User: The target is prefoldin subunit beta: MEQQLQSIVQELQIIRGQIQSLTAQFNEVSLTIEALNNQSPDRSVYRALGGVLLEVEDRESLANDLASTKETLETHLSNLNEREEELRDQYKVATENAD

The starting antibody Fv, numbered sequentially along each chain, is: VH: QVQLVQSGAEVKKPGASVKVSCKASGYTFTNSYMNWMRQAPGQGLEWMGDINPAFGVATYADKFQGRVTFTLDTSISTAYMELSRLRSDDTAVYYCARENLSGDHFNGSFDIWGQGTLVTVSS VL: DVVMTQSPLSLPVTLGQPASISCRSSQSLLHSRGGNYLHWYLQKPGQSPQLLIYLASNRASGVPDRFSGSGSGTDFTLKISRVEAEDVGVYYCMQALYMPYTFGQGTKLEIK

In silico complex, binder last:
Amino acid sequence: MEQQLQSIVQELQIIRGQIQSLTAQFNEVSLTIEALNNQSPDRSVYRALGGVLLEVEDRESLANDLASTKETLETHLSNLNEREEELRDQYKVATENAD
Amino acid sequence: QVQLVQSGAEVKKPGASVKVSCKASGYTFTNSYMNWMRQAPGQGLEWMGDINPAFGVATYADKFQGRVTFTLDTSISTAYMELSRLRSDDTAVYYCARENLSGDHFNGSFDIWGQGTLVTVSS
Amino acid sequence: DVVMTQSPLSLPVTLGQPASISCRSSQSLLHSRGGNYLHWYLQKPGQSPQLLIYLASNRASGVPDRFSGSGSGTDFTLKISRVEAEDVGVYYCMQALYMPYTFGQGTKLEIK
């Protein structure tokens, strides 16, 4: 009973942290896509990797990569939200059984 | 500046509903869980629940289940708490507060609070 | 629900003297990843609560270093090394491991 509740709450905290982290990443990618779309096509675009700025030669390919990343983040967030609901339901059942 | 600004005080009769708003500014609204607390006059603090910023999934403390609804309007960075079938013992100051973004991970601490909204329920 | 018990409930203190507030929980707040999910807030007269200490011992941004938190498991302490006039208010501990999150009853700190 107490061990079951502890396990559920500990996983729930991990899942909630992951949702917060991935939501921040999703928001950053979304802002990046908006900035790229509004940028003049004759301006250079750079990608930061490991403390180095690398010029992006193909802006369309970058835009497609960002769109794909956004979709992947959305899918992960949806799965995490579903997992959070499952854990909350498990918590509710566990508290009823412990009575 | 990071802040949460709540709607003004409300006076309600028993049986009515109240909807309190909480508008965020100075940070990305959807980066943190929003929490709701209340404090009866001269009493301590009570957690009512929270709402997931990504998809608006709410968790309610059992005491409020069935009477409270949390919602978000991300287009205006605003969270809402609606409490129905009000009773005199619902008289309290209601607070919104965000999950601490300064921590390394989710820990359930609240670093920014709204100014509070007094809801008075009297017949 | 996890019961949080604060002691004392009323704390008159002379300016410049230390103060100590105890908080006990009915369940261990130690997470398996390490860390005690116990937080301290100060509610100054007429104001919203403000975060002082999170995860038992971490000072929130802007909190003076005269505030410190300690403890683990079920027993926690907030200390103020030298009380100043601006420290007046009600101090609350809160646990955030088990739902619903629960607060202590509060400790009212006053200057004598």

Model: Every structure and binding outcome here is a computed prediction, not a measurement.

User: What does light L to V at position 97 do?

Model: Light L97 rests against target V9. With valine, the modelled interaction gets weaker, and no reliable pose emerges. The shorter side chain may fail to reach that hydrophobic spot, so leucine stays.

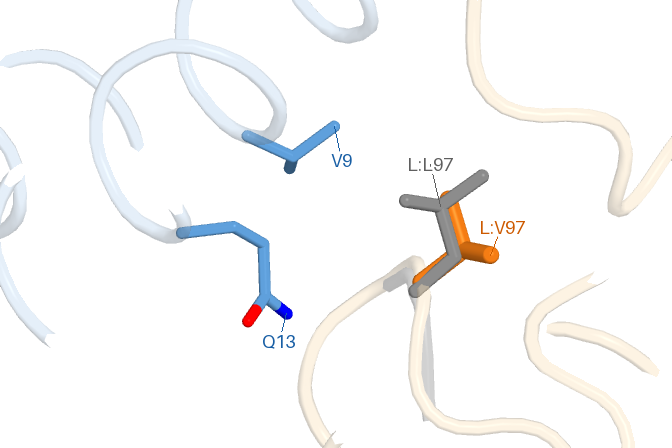
Light L to V at position 97 is overlaid on the earlier pose, with the old side chain gray, the new one orange, and target V9 and Q13 blue. Each close-up shows one of several predicted models, with close polar atoms joined by dashes; only those that persist from model to model count as bonds in the text.

User: And heavy F to L at position 55?

Model: Heavy F55 lies against target L77, S78 and N81. Leucine underperforms in silico. The complex cannot be placed with confidence, so there are no contacts to explain why.

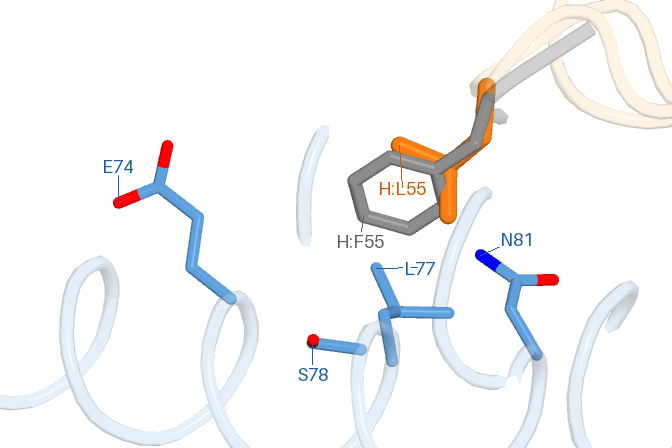
Heavy F to L at position 55 is overlaid on the earlier pose near target L77, S78 and N81.

User: What about light Y to F at position 101?

Model: Light Y101 only grazes target Q13 and R16. The substitution is predicted to be deleterious, and the pose becomes uncertain. Only a hydroxyl is removed, which suggests that it supports this polar region or the loop's shape.

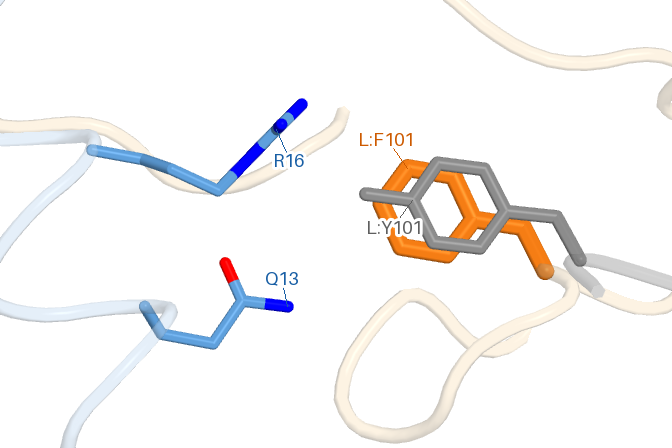
Light Y to F at position 101 appears beside target Q13 and R16.

User: How does heavy F to R at position 55 compare?

Model: This again replaces the ring against target L77, S78 and N81, and is predicted to be neutral. Arginine keeps contact with target N81 and forms a salt bridge to E85, while heavy Y33 settles against target E84. These gains may just offset the lost packing, and phenylalanine stays.

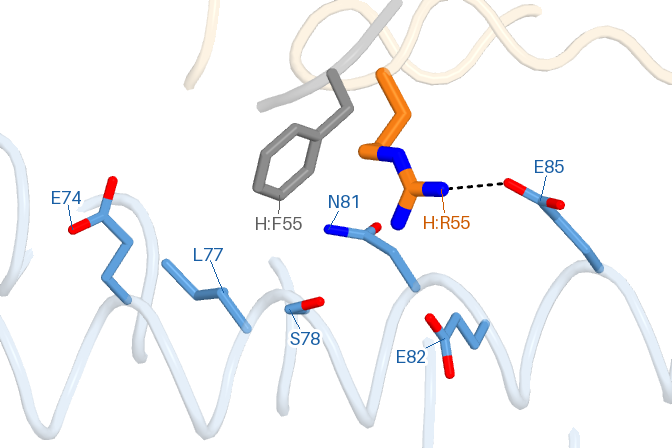
Heavy F to R at position 55 is shown with target L77, S78, N81 and E85.

User: The next step is heavy Y to K at position 33. What happens?

Model: Heavy Y33 leans on target R16 and hydrogen bonds to E84. Computed binding goes down, with no dependable pose. Lysine could in principle pair with the glutamate, but it lacks the ring and probably brings positive charge too near the arginine.

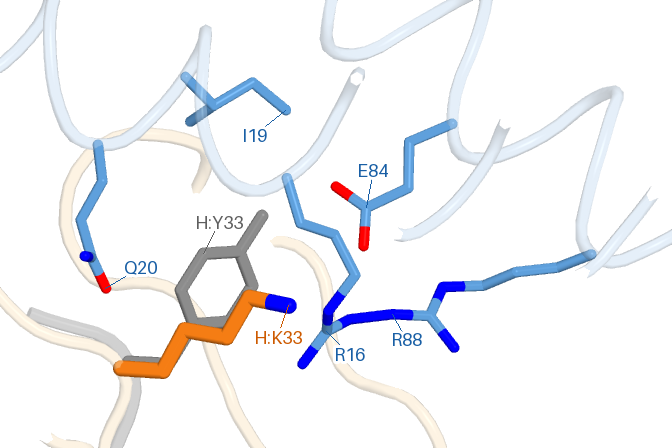
Heavy Y to K at position 33 is overlaid on the earlier pose near target R16, Q20 and E84.

User: And heavy S to T at position 32?

Model: Heavy S32 makes only glancing contact with target Q20. Threonine is predicted to be harmful and leaves the binding arrangement unresolved. So faint a contact does not explain this, though the added methyl might crowd the loop.

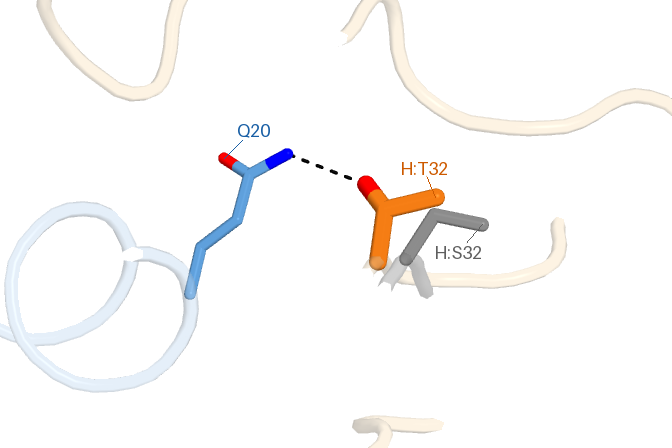
Heavy S to T at position 32 appears next to target Q20.

User: What about heavy Y to R at position 33?

Model: This replaces the same tyrosine that touches target R16 and E84. The variant underperforms in silico and has no trustworthy pose. Together with lysine, it suggests that the site prefers an uncharged aromatic group to a flexible cation.

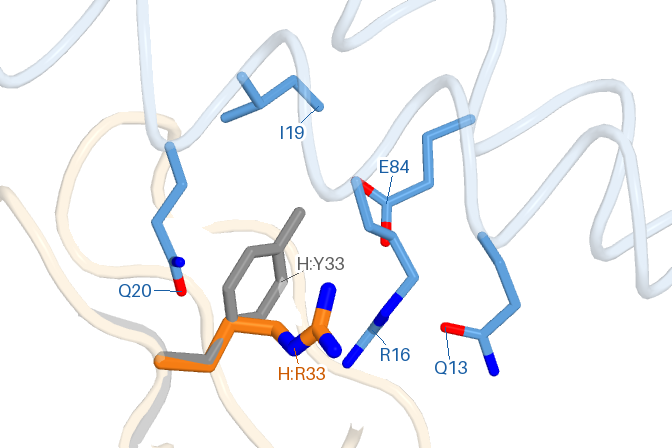
Heavy Y to R at position 33 is overlaid on the earlier pose near target R16, Q20 and E84.

User: What does light H to N at position 31 do?

Model: Light H31 sits against target Q10. The modelled interaction gets stronger, making this variant the current lead. Asparagine merely brushes target V9, Q10 and Q13, but hydrogen bonds appear from light Y37 to target Q13 and from heavy T59 to target R16. The smaller residue may let the antibody seat better along the helix.

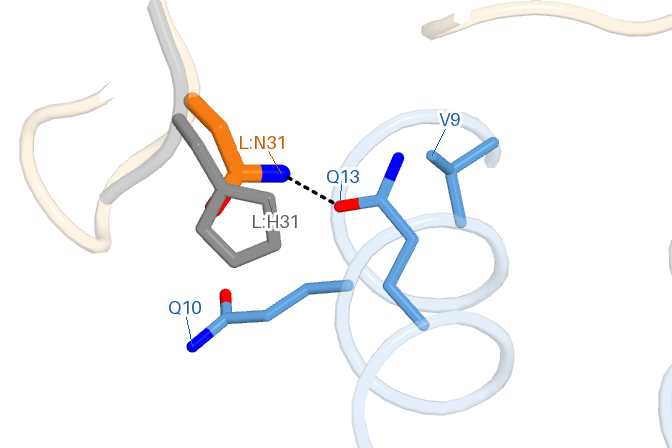
Light H to N at position 31 is shown with target V9, Q10 and Q13.

User: On that lead, what about light Y to R at position 37?

Model: Light Y37 both presses against target Q13 and hydrogen bonds to it. Computed binding goes down sharply, and no reliable pose remains. A long, charged side chain may be hard to accommodate here.

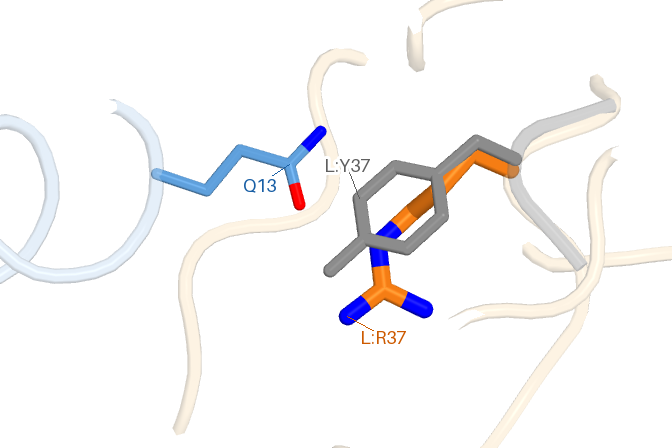
Light Y to R at position 37 is overlaid on the earlier pose beside target Q13.

User: And heavy F to S at position 55?

Model: The phenylalanine still covers target L77, S78 and N81. Serine outperforms it in silico and is carried forward alongside light N31. It touches only target N81, so the ring's wider packing appears dispensable. With leucine unfavorable and arginine neutral on the earlier design, this site may best suit something small and polar.

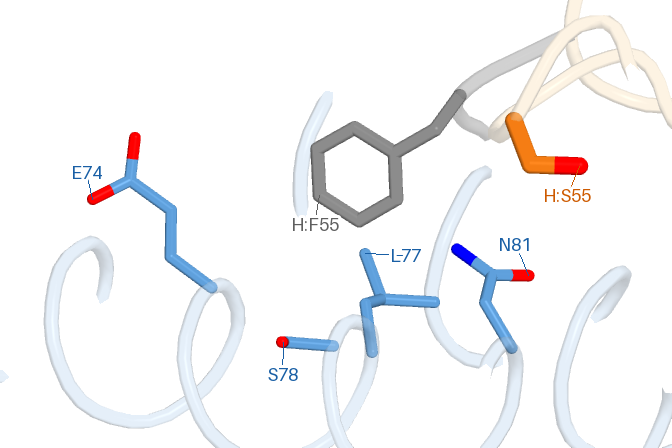
Heavy F to S at position 55 appears with target L77, S78 and N81.

User: How does heavy F to K at position 106 fare?

Model: Heavy F106, in CDR-H3, lies against target Q13 and R16. The substitution is predicted to be strongly deleterious. Lysine contacts target R16 and G17, putting like charges close together, and repulsion is the likely cause. Heavy Y33 also loses its packing against target E84, as does light R33 against target Q10.

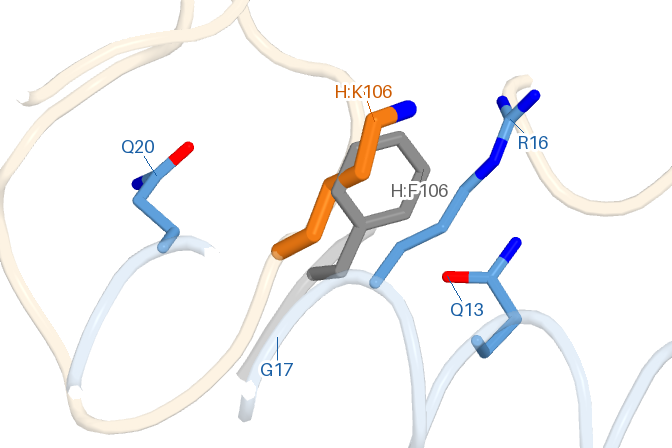
Heavy F to K at position 106 is shown near target Q13, R16 and G17.

User: What about light R to S at position 33?

Model: In the current lead, light R33 rests on target Q10. The modelled interaction gets much weaker. Serine has no lasting contact with the target, although light N31 gains a hydrogen bond to target Q13. Arginine's reach probably helps hold this loop against the helix.

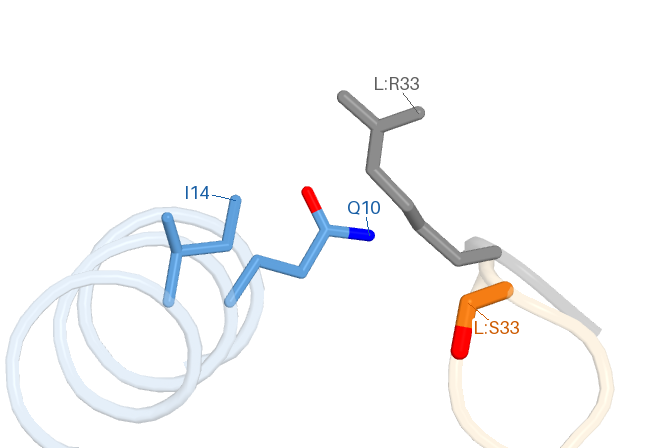
Light R to S at position 33 appears with target Q10 and I14.

User: The next step is heavy A to N at position 54. What happens?

Model: Heavy A54 only skims target I19, T23 and N81. Computed binding goes up, and the substitution joins the current lead. Asparagine hydrogen bonds to target N81, which alanine's methyl cannot do, and that plausibly accounts for the gain.

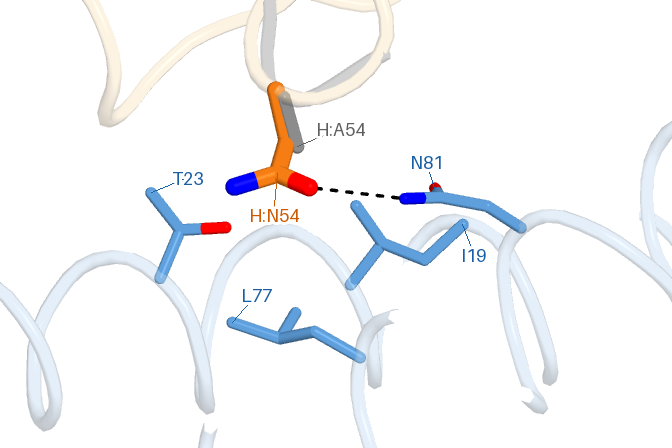
Heavy A to N at position 54 is shown among target I19, T23, L77 and N81.

User: And light Y to Q at position 98?

Model: Light Y98 hydrogen bonds to target Q6 and lies across Q6 and V9. Glutamine is predicted to be very harmful, and the complex has no convincing pose. An amide can still form hydrogen bonds, so the missing piece is probably tyrosine's broad ring or its reach.

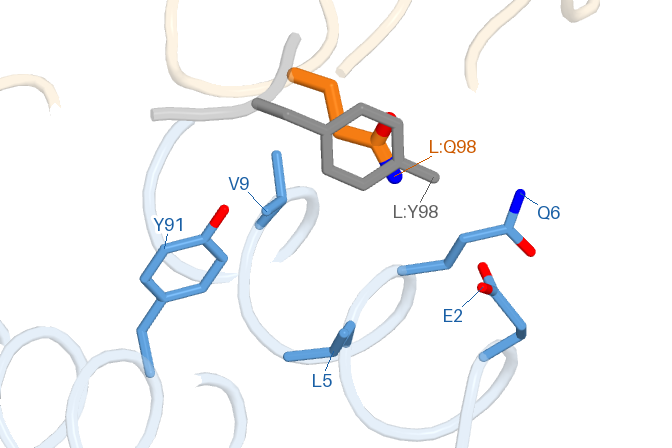
Light Y to Q at position 98 appears near target Q6, V9 and Y91.

User: What does light Y to S at position 37 do?

Model: The tyrosine still packs and hydrogen bonds with target Q13. Serine is predicted to be harmless but no better, so the current lead is unchanged. It hardly reaches Q13, light R33 leaves target Q10, and light Y98 loses its hydrogen bond to target Q6. New packing may compensate: heavy E99 against target Q20, heavy F106 against target Q13, and light S32 against target Q10. Arginine's penalty here therefore seems to reflect its own charge or shape more than the loss of tyrosine.

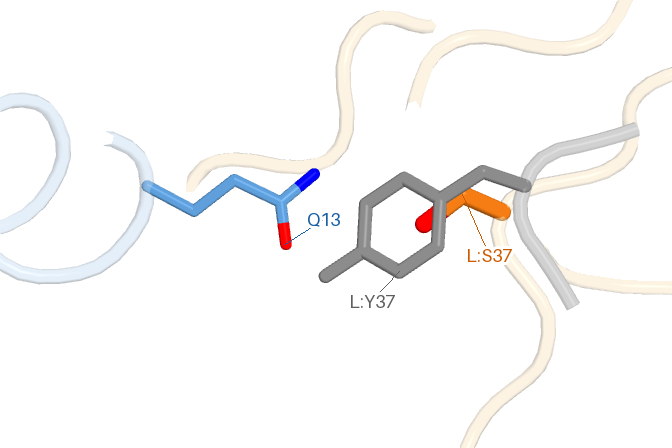
Light Y to S at position 37 is shown beside target Q13.

User: How about light N to R at position 31?

Model: Light N31 now makes faint contact with target Q6, Q10 and Q13. Arginine underperforms in silico. It reaches target Q6, but light R33 loses its hold on target Q10, perhaps because the nearby arginines crowd or repel each other. That fits asparagine also being preferred over the larger histidine.

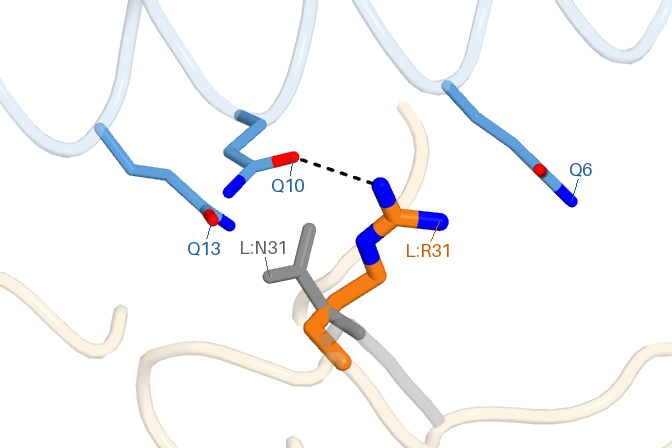
Light N to R at position 31 appears with target Q6, Q10 and Q13.

User: Which design ranks highest overall?

Model: It combines light H to N at position 31, heavy F to S at position 55 and heavy A to N at position 54. It far outperforms the start in silico, and its interface is confidently predicted.

Its sequence is: VH: QVQLVQSGAEVKKPGASVKVSCKASGYTFTNSYMNWMRQAPGQGLEWMGDINPNSGVATYADKFQGRVTFTLDTSISTAYMELSRLRSDDTAVYYCARENLSGDHFNGSFDIWGQGTLVTVSS VL: DVVMTQSPLSLPVTLGQPASISCRSSQSLLNSRGGNYLHWYLQKPGQSPQLLIYLASNRASGVPDRFSGSGSGTDFTLKISRVEAEDVGVYYCMQALYMPYTFGQGTKLEIK

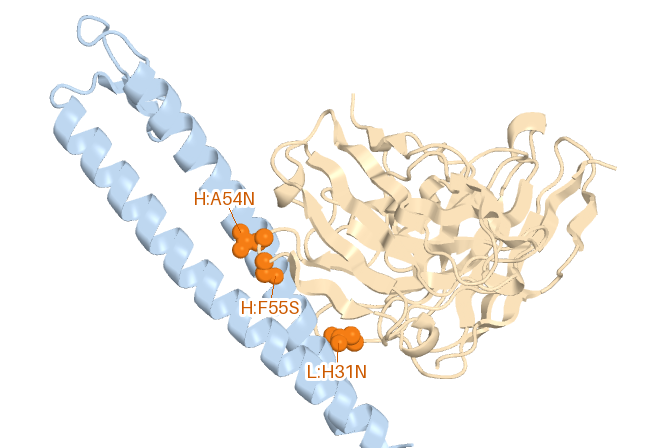
The whole complex shows the target in pale blue and the binder in pale orange, with side chains that differ from the start as orange spheres.

User: What does this target want from a binder?

Model: The predictions favor aromatic residues at heavy 33 and 106, against target R16. That arginine also forms a salt bridge with heavy D50 and a hydrogen bond with heavy T59, though no step tests those positions, or the heavy T28, T30 and N31 contacts with target N27. Near target N81, compact polar residues are favored: asparagine at heavy 54 and serine at heavy 55.

Along the target helix from Q6 to Q13, the predictions favor tyrosine at light 98, leucine at light 97, a long arginine at light 33 and a small amide at light 31. Light 37 accepts tyrosine or serine.

They argue against positive charge at heavy 33 and 106 or light 31 and 37, and against shortening light 33, 97 or 98. They also favor keeping light Y101 and heavy S32, where even conservative substitutions lower computed binding despite minimal contact with the target.